Designing an antibody against a PTS subunit IIB

The target is subunit IIB of a PTS sugar transporter from Collinsella aerofaciens, possibly a single domain of it.

Target sequence: MAKKKVLFVCATGVATSTVVEEKVIEYCKERGIDADFDQRNVASIAQIGEDFDLIVSTCQVTSQVSTPIVNGLPILTGFGDAAVYAKIAEILTA

The binder is an antibody Fv, with each chain numbered sequentially rather than by an antibody scheme.

Starting design: VH: QVQLVQSGAEVKKPGASVKVSCKASGYNFTYYSMHWVRQAPGQRPEWMGWINPENNNTKYSQKFQDRVNLTRDTSASTVFMELINLRFEDTAIYYCIRIGYEYPWGQGTLVTVSS VL: EIVLTQSPLSLPVTLGQPASISCRSSQDLTDDYGESRLNWFQQRPGQSPRRLIYKASERFSGVPDRFSGSGSGTDFTLRISRVEAEDIGVYYCMQSLQQLKTFGQGTRLEIK

A model of the two together, with the target as the first chain:
């Protein structure tokens, strides 16, 4: 019954991760998916990634971590975003 | 209903090998790495290694790296842990664990090494 | 590697009384983000361990509030405010600062 936890990451302080986060939050709200969200730089994955059920990244991830990582760039661009949302929903509702 | 179901108990002789399976259900098998831990009677748990079933990448603890092999069959949603050149001190309960925020454990597989 | 040392190794308690378990690390467990990468697990007789506490003080979902964790750096404590019969078992600390996890020796909680 635990609330799911989602981490958004990117390599820089650019707004791409924030835009993806906002879209994923709205998607979850519309679908009744109850989750907590956090945002960090991509380097954080190595140490804190295991605190989360899902990591959504807008940059290349080289760290090895057990938590699922999803490419969030299709959400930003709008091309192929339906498949990414489906994967997010699958992980967060499992 | 994440479930990790392991194969049954094994009795082996010193010098033999054992292969323990861990079948995952209730989630997409390729999304999470699978870890293996053992616990000998009265001892602390020991981390053995892990496998990423998506890309077959593995990492092993230094203690076990020469004797353990992790593999997977993605069509069966199953990870296998093989331990070779068994010794009496390898007698333990072996667990698979899906690591993330939740730590679901398999039910454990007792491996007994006896002459 | 990171060595975790628990004390006591055996802890007899009376039902309804508090219990405290100490875990000391050979290395600072603080990550680059200021969080302590220390976990507590409970292993009831005949069962696999279950997670109680992560980040030194955060209760895992479904864990009763009589369990609390504290500490930072190298010194950590698990506290049970009122021990119940179901709390019998072995308690382990585990570091997750490194990908290769290590556990303390365990503390056996028993009813006097």
């Amino acid at each position: 019954m635990a609330k799911k936890k989602v981490l958004f990451v990117c390599a820089t302080g650019v707004a791409t991760s924030t835009v993806v986060e906002e879209k994923v939050i709205e998607y979850c709200k519309e679908r009744g998916i109850d989750a907590d969200f956090d945002q960090r730089n991509v380097a954080s994955i190595a140490q804190i990634g295991e605190d989360f059920d899902l990591i959504v990244s807008t940059c290349q991830v080289t760290s090895q971590v057990s938590t699922p990582i999803v490419n969030g760039l299709p959400i930003l661009t709008g091309f192929g975003d339906a498949a990414v949302y489906a994967k997010i929903a699958e992980i967060l509702t499992a | 209903q994440v479930q990790l179901v392991q194969s049954g108990a094994e009795v082996k002789k010193p010098g033999a090998s054992v292969k323990v399976s861990c079948k995952a259900s209730g989630y997409n098998f390729t999304y999470y790495s699978m870890h293996w831990v053992r616990q000998a009677p009265g001892q602390r748990p020991e981390w053995m290694g892990w496998i990423n079933p998506e890309n077959n990448n593995t990492k092993y603890s230094q203690k076990f790296q020469d004797r353990v092999n992790l593999t997977r069959d993605t069509s069966a949603s199953t990870v296998f842990m093989e331990l070779i050149n068994l010794r009496f001190e390898d007698t333990a309960i072996y667990y698979c664990i899906r690591i993330g925020y939740e730590y679901p454990w398999g039910q454990g597989t007792l491996v007994t090494v006896s002459s | 590697e990171i060595v975790l040392t628990q004390s006591p190794l055996s802890l007899p308690v009376t039902l309804g009384q508090p219990a405290s378990i100490s875990c000391r690390s050979s290395q600072d467990l603080t990550d680059d983000y200021g969080e302590s990468r220390l976990n507590w697990f409970q292993q009831r007789p005949g069962q696999s361990p279950r997670r109680l506490i992560y980040k030194a003080s955060e209760r895992f979902s479904g864990v009763p509030d009589r369990f609390s964790g504290s500490g930072s750096g190298t010194d950590f404590t698990l506290r049970i405010s009122r021990v119940e019969a179901e709390d019998i078992g072995v308690y382990y600390c585990m570091q997750s600062l490194q990908q290769l996890k290590t556990f303390g020796q365990g503390t056996r909680l028993e009813i006097k």

The site on the target takes in the helical stretch from S44 to D51, the neighbouring F52 and D53, the loop from Q64 to P68, the N-terminal residues around K5, and K87, E90 and I91 on the last helix. Every structure and binding effect described here is computed, and none is measured.

Binder residues are marked heavy or light, and all others belong to the target. Each mutant is made from, and compared with, the template: the best design up to that point.

1. Problem: Is heavy I99V predicted to bind better than the template, worse, or the same? Solution: Better. In CDR-H3, heavy I99 rests against E50 and S66. Valine, one carbon smaller, keeps only S66, while heavy Y103 gains a hydrogen bond to E50 and light Y33 settles against Q47. Trimming the side chain may let its neighbours fit more closely. This mutant becomes the template.

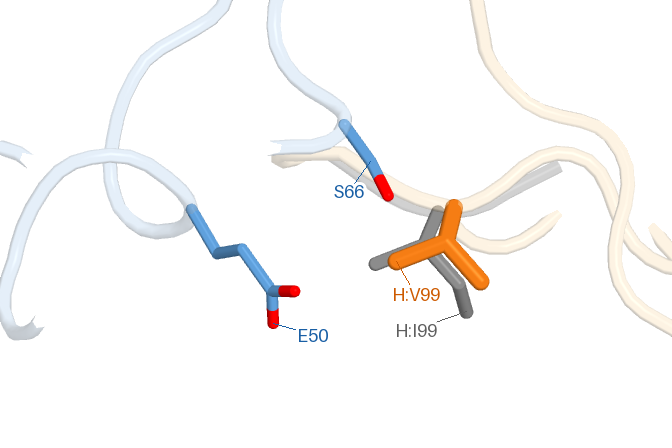
Heavy I99V near E50 and S66, with the old side chain gray, the new one orange and target residues blue. Here and below, any dashes link polar atoms that lie close in one sampled model; the text follows the consensus of the predictions, so the two can differ.

2. Problem: Might heavy M34I be expected to bind more poorly? Solution: No; binding should be similar. This CDR-H1 position makes no lasting contact with the target as methionine or isoleucine, so the exchange of hydrophobic side chains probably goes unfelt at the interface. The template stays.

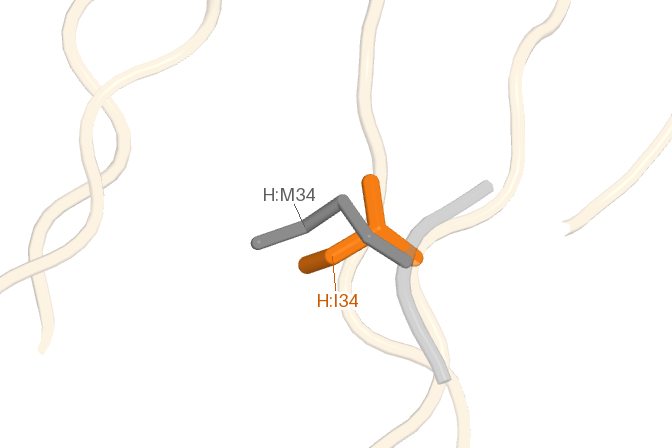
Heavy M34I, with no target residue near enough to draw.

3. Problem: Could heavy V99T/E102Q with light D31Q/D32S cost the binder some grip? Solution: Yes, the predicted grip loosens. Heavy T99 hydrogen-bonds to S66, but heavy H35 stops doing so. Heavy Q102 gives up a salt bridge to K4 along with an unfavorable approach to D53. In CDR-L1, light Q31 adds contact with I48, while light S32 keeps a hydrogen bond to Q47 but loses the backbone bond and close fit. Heavy Y101 also loses its backbone bond to E50. New salt bridges to R40 and D51 apparently fail to compensate, though no single substitution can be blamed.

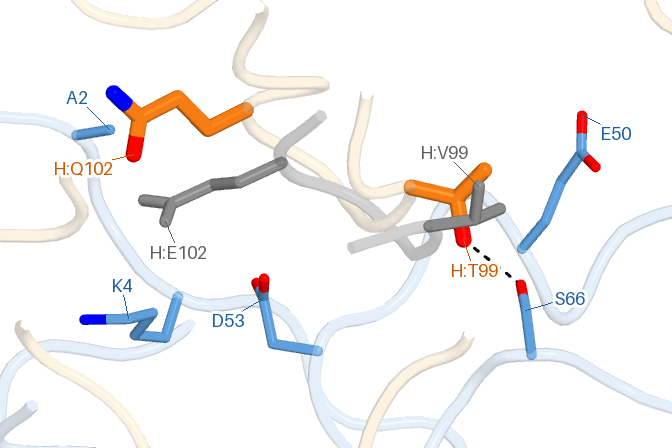
Heavy E102Q and V99T, with A2, K4, E50, D53 and S66.

4. Problem: How does heavy Y31L compare with the template in predicted binding? Solution: It is far worse. In CDR-H1, heavy Y31 lies against P68, K87, E90 and I91 and hydrogen-bonds to E90. Leucine is hydrophobic but has neither ring nor hydroxyl. The mutant cannot be placed reliably on the target, so its contacts are unknown.

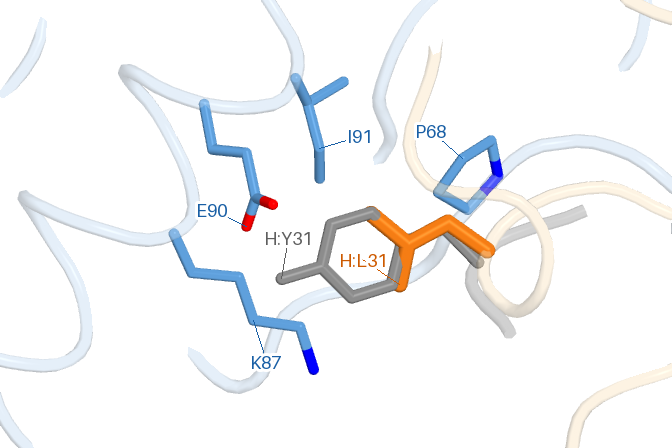
Heavy Y31L, with P68, K87, E90 and I91.

5. Problem: Might light R37N be expected to weaken binding? Solution: Yes, much poorer binding is expected. From CDR-L1, light R37 forms a salt bridge with D51, hydrogen-bonds to the Q47 backbone and leans on I48. No trustworthy complex emerges with asparagine, which presumably lacks the reach and positive charge for these jobs.

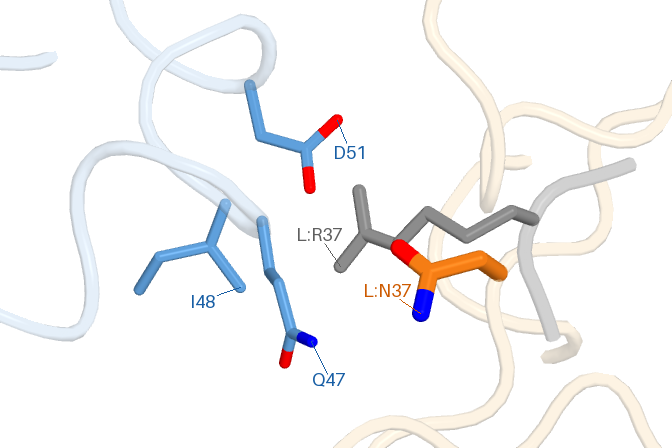
Light R37N, with Q47, I48 and D51.

6. Problem: Could heavy Y31W loosen the binder's hold? Solution: Yes, the modelled hold loosens greatly. Tryptophan remains aromatic, yet the binding arrangement becomes uncertain. Its larger rings may not fit between P68 and the last helix, and it cannot reproduce the hydroxyl that tyrosine offers E90.

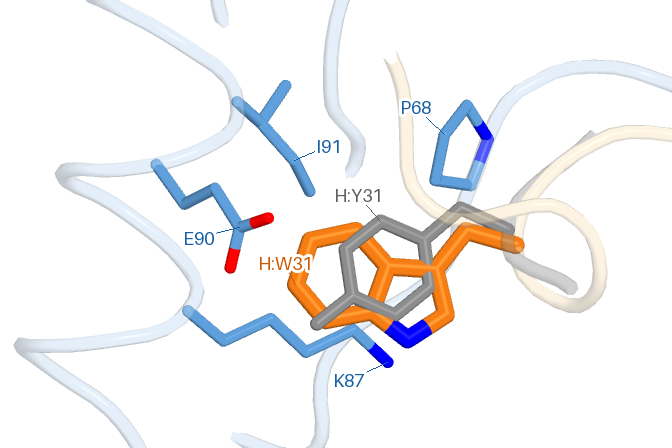
Heavy Y31W, with P68, K87, E90 and I91.

7. Problem: Is heavy Y31V predicted to be better, worse, or the same? Solution: Worse. Valine still meets P68 but loses K87, E90 and I91. Heavy N28 comes against E90, while the salt bridge from heavy E102 to K4 and the contact of light Y33 with Q47 disappear. Together, the substitutions here suggest that tyrosine's particular length, shape and hydroxyl suit this spot. Why valine does less harm than leucine is unexplained.

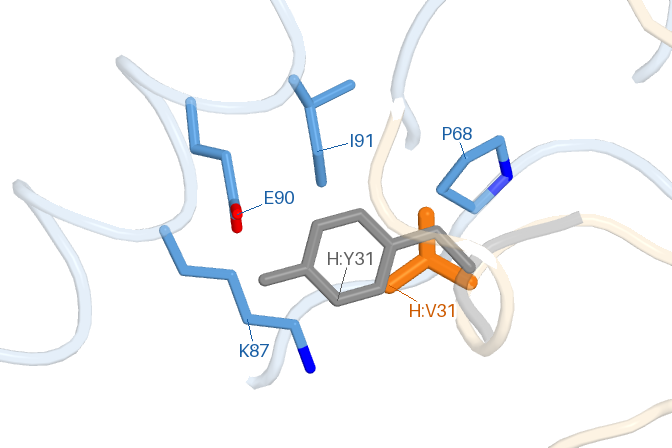
Heavy Y31V, with P68, K87, E90 and I91.

8. Problem: Might heavy E102S be expected to bind more poorly? Solution: No; binding should be about the same. In CDR-H3, heavy E102 pairs with K4 but also sits near the negative D53. Serine only grazes D53, and heavy Y103 loses its hydrogen bond to E50. Removing an attraction and a repulsion together may roughly cancel out. The template is unchanged.

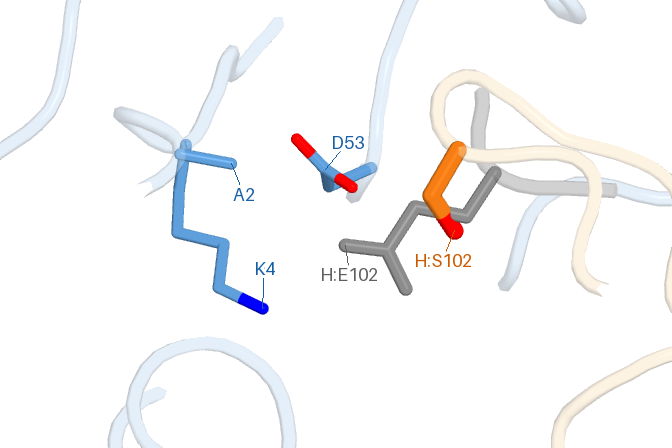
Heavy E102S, with A2, K4 and D53.

9. Problem: Could heavy S33F cost the binder some grip? Solution: No, the predicted grip tightens. This CDR-H1 serine touches only S66, whereas phenylalanine spreads across Q64, V65 and S66. Broader coverage of the loop probably outweighs losing the hydrogen bond from heavy Y103 to E50. The substitution is carried forward.

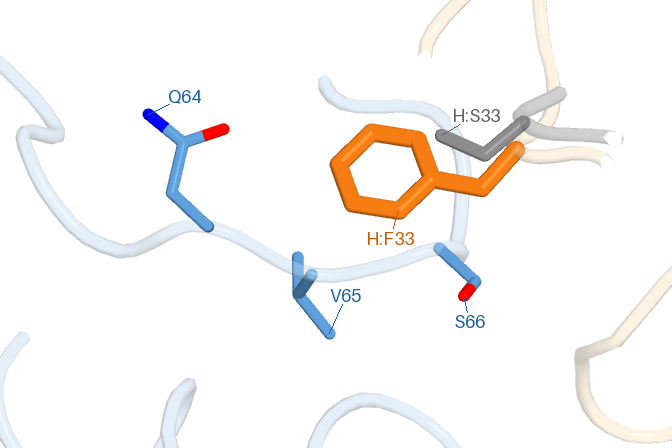
Heavy S33F, with Q64, V65 and S66.

10. Problem: Does heavy Y32F improve predicted binding, worsen it, or leave it alone? Solution: It leaves it about the same. Either ring at this CDR-H1 position rests on P68, suggesting that the hydroxyl adds little. The template keeps tyrosine.

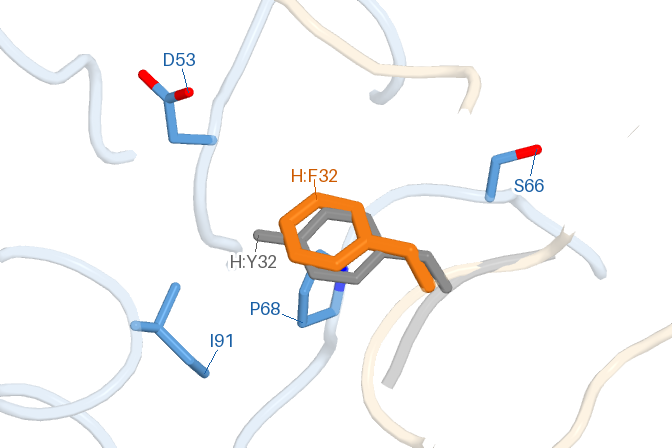
Heavy Y32F, with D53, S66, P68 and I91.

11. Problem: Might heavy Y32F/V99T/Y101R with light Y54M be expected to bind more poorly? Solution: No; binding should be similar. Heavy F32 extends to I91 and A94, and heavy T99 hydrogen-bonds to S66. In CDR-H3, heavy R101 keeps tyrosine's contacts with K5, D51, F52 and D53 and adds a salt bridge to D53, but trades the backbone bond with E50 for a bond to the D51 backbone. Light M54, in the framework, meets D51, and other light residues form salt bridges with D51 and K5. However, heavy Y31 loses P68 and its hydrogen bond to E90, and heavy F33 loses Q64. Gains and losses seem to balance, and nothing is kept.

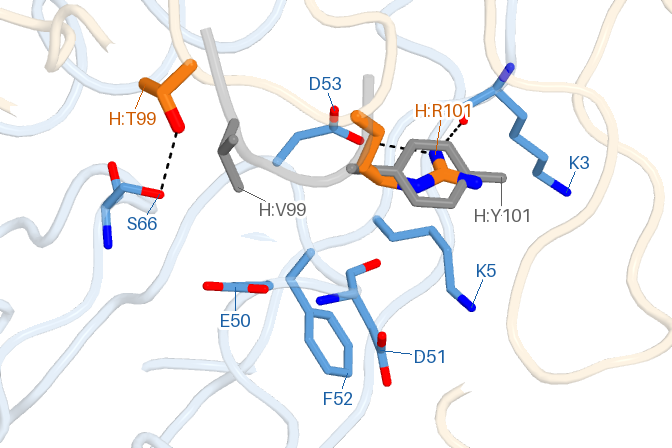
Heavy Y101R and V99T, with K3, K5, E50 to D53, and S66.

12. Problem: Could heavy Y32L/H35A/V99F/Y103W weaken the binder's hold? Solution: Yes, the predicted hold is far weaker. The mutant removes the ring on P68 and the histidine bonded to S66, and adds bulk beside S66 and E50. It has no dependable modelled position on the target. Crowding at heavy 99 would fit the earlier gain from valine, but any of these substitutions could be responsible.

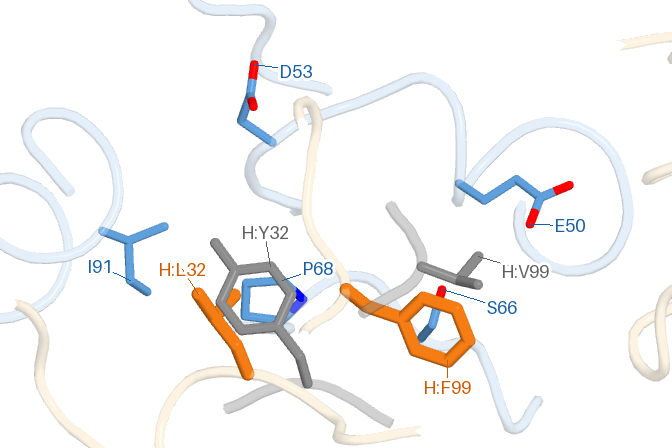
Heavy Y32L and V99F, with E50, D53, S66, P68 and I91.

13. Problem: Is light E35D predicted to bind better, worse, or the same? Solution: About the same. This CDR-L1 side chain shortens but keeps its charge, and neither version engages the target consistently. The template stays.

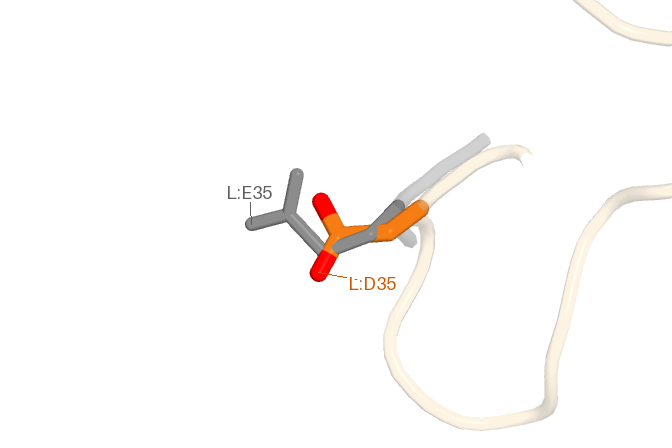
Light E35D, with no target residue within drawing range.

14. Problem: Might heavy Y31D/F33V with light D31G/Y33R be expected to bind more poorly? Solution: Yes, far poorer binding is expected. Heavy D31 forms a salt bridge with K87, but loses I91 and puts negative charge near E90. Heavy V33 makes a backbone bond with S66 while uncovering Q64 and V65. Light G31 hardly reaches Q47, and light R33 gives up tyrosine's contact and hydrogen bond with S44, bringing positive charge near R40. Lost aromatic surface and repulsion are plausible causes, though their shares cannot be separated.

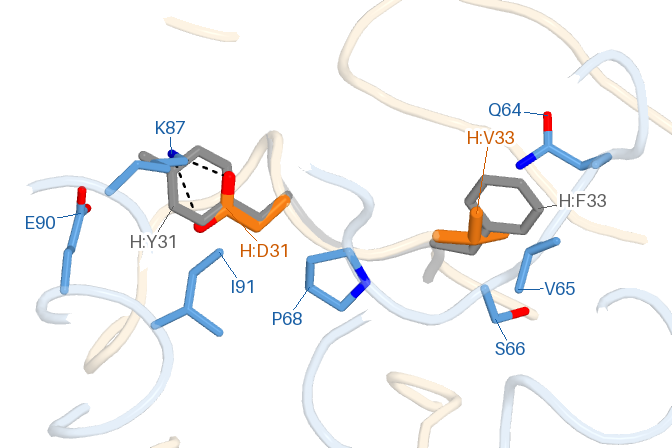
Heavy Y31D and F33V, with Q64 to S66, P68, K87, E90 and I91.

15. Problem: Could heavy F29V/N56G/N57E/Y101R cost the binder some grip? Solution: No, the computed grip tightens. Heavy 29 and 56 stay clear of the target before and after. In CDR-H2, heavy E57 turns a glancing contact with Q64 into a hydrogen bond. Heavy R101 retains tyrosine's contacts, including the backbone bond with E50, and adds a salt bridge to D53 and a hydrogen bond to the K3 backbone. Heavy E102 leaves both K4 and D53, and light K55 nears the positive K5. Arginine seems suited to this acidic patch, but it also appears in mutant 11 without a net gain, so credit belongs to the group. All four substitutions enter the template.

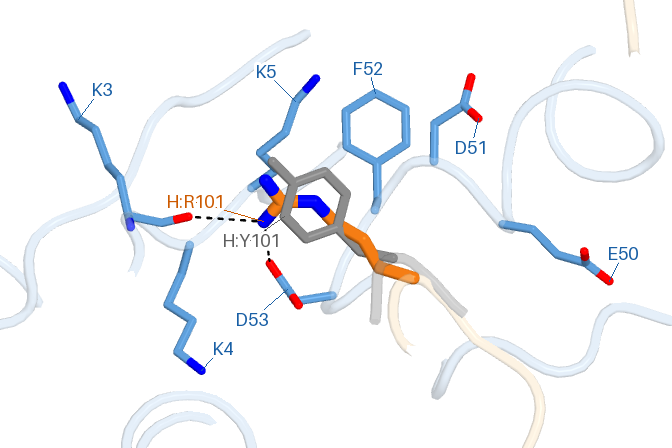
Heavy Y101R, with K3 to K5 and E50 to D53.

16. Problem: How does heavy G26D/F33I with light D31L/D32S compare in predicted binding? Solution: It is far worse. Heavy 26 only brushes A94 either way, and light L31 still meets Q47. Heavy I33 loses V65, and light S32 loses aspartate's hydrogen bonds to Q47. Light Y33 also lets go of Q47 and its bond to S44, heavy Y31 leaves P68, and light E35 approaches the like-charged D51. Both chains appear to slacken, with no one substitution isolated as the cause.

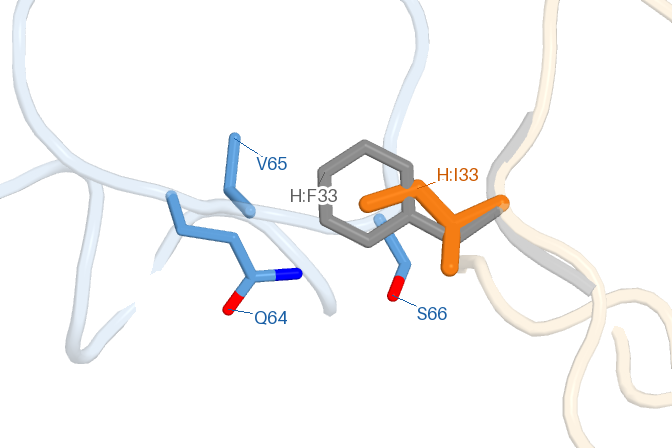
Heavy F33I, with Q64, V65 and S66.

17. Problem: Might light D31S be expected to weaken binding? Solution: No; binding should be similar. Serine lies against Q47 as aspartate does, so the charge seems dispensable. Light R37 loses contact with I48 and light E35 nears D51, with little apparent cost. The template keeps aspartate.

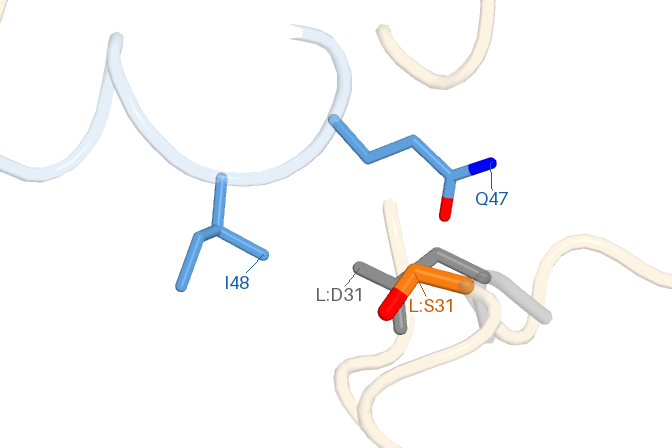
Light D31S, with Q47 and I48.

18. Problem: Could heavy F33P loosen the binder's hold? Solution: Yes, the predicted hold loosens. Proline keeps S66 but loses Q64 and V65, and heavy Y31 slips off P68. Like the original serine, it is probably too small to cover the loop, and it may also constrain CDR-H1.

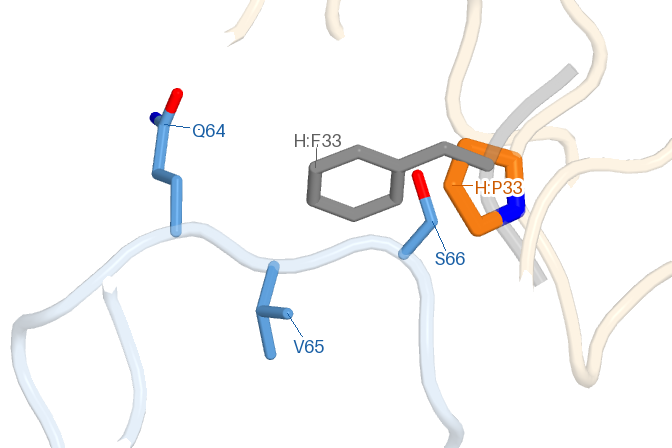
Heavy F33P, with Q64, V65 and S66.

The best design overall is mutant 15, which carries heavy F29V/S33F/N56G/N57E/I99V/Y101R and the original light chain. It is predicted to bind far better than the start, and its interface is modelled with confidence.

Final design: VH: QVQLVQSGAEVKKPGASVKVSCKASGYNVTYYFMHWVRQAPGQRPEWMGWINPENGETKYSQKFQDRVNLTRDTSASTVFMELINLRFEDTAIYYCIRVGREYPWGQGTLVTVSS VL: EIVLTQSPLSLPVTLGQPASISCRSSQDLTDDYGESRLNWFQQRPGQSPRRLIYKASERFSGVPDRFSGSGSGTDFTLRISRVEAEDIGVYYCMQSLQQLKTFGQGTRLEIK

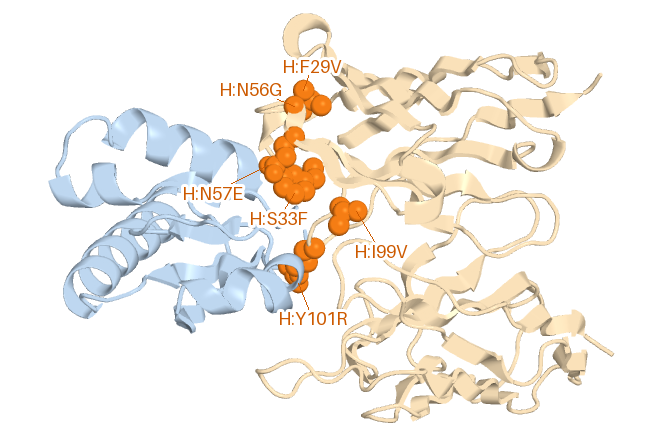
The final complex, with the target pale blue, the binder pale orange and side chains that differ from the start as orange spheres.

For this target, the predictions favor tyrosine at heavy 31, spanning P68 and the last helix, and arginine at light 37, reaching Q47, I48 and D51. On the Q64 to S66 loop they favor a broad aromatic ring at heavy 33 and compact valine at heavy 99. Arginine at heavy 101, by D53, and glutamate at heavy 57, by Q64, are favored as part of a group.

Heavy H35 on S66, light D32 on Q47 and light Y33 on S44 look worth keeping, although they change only in combinations. Heavy 32 accepts tyrosine or phenylalanine, and heavy 34 and 102 and light 31 and 35 tolerate the single substitutions tried. The predictions argue against replacing heavy Y31 or light R37 and against shrinking heavy F33. More tentatively, they discourage bulk at heavy 99, negative charge beside E90 and positive charge beside R40.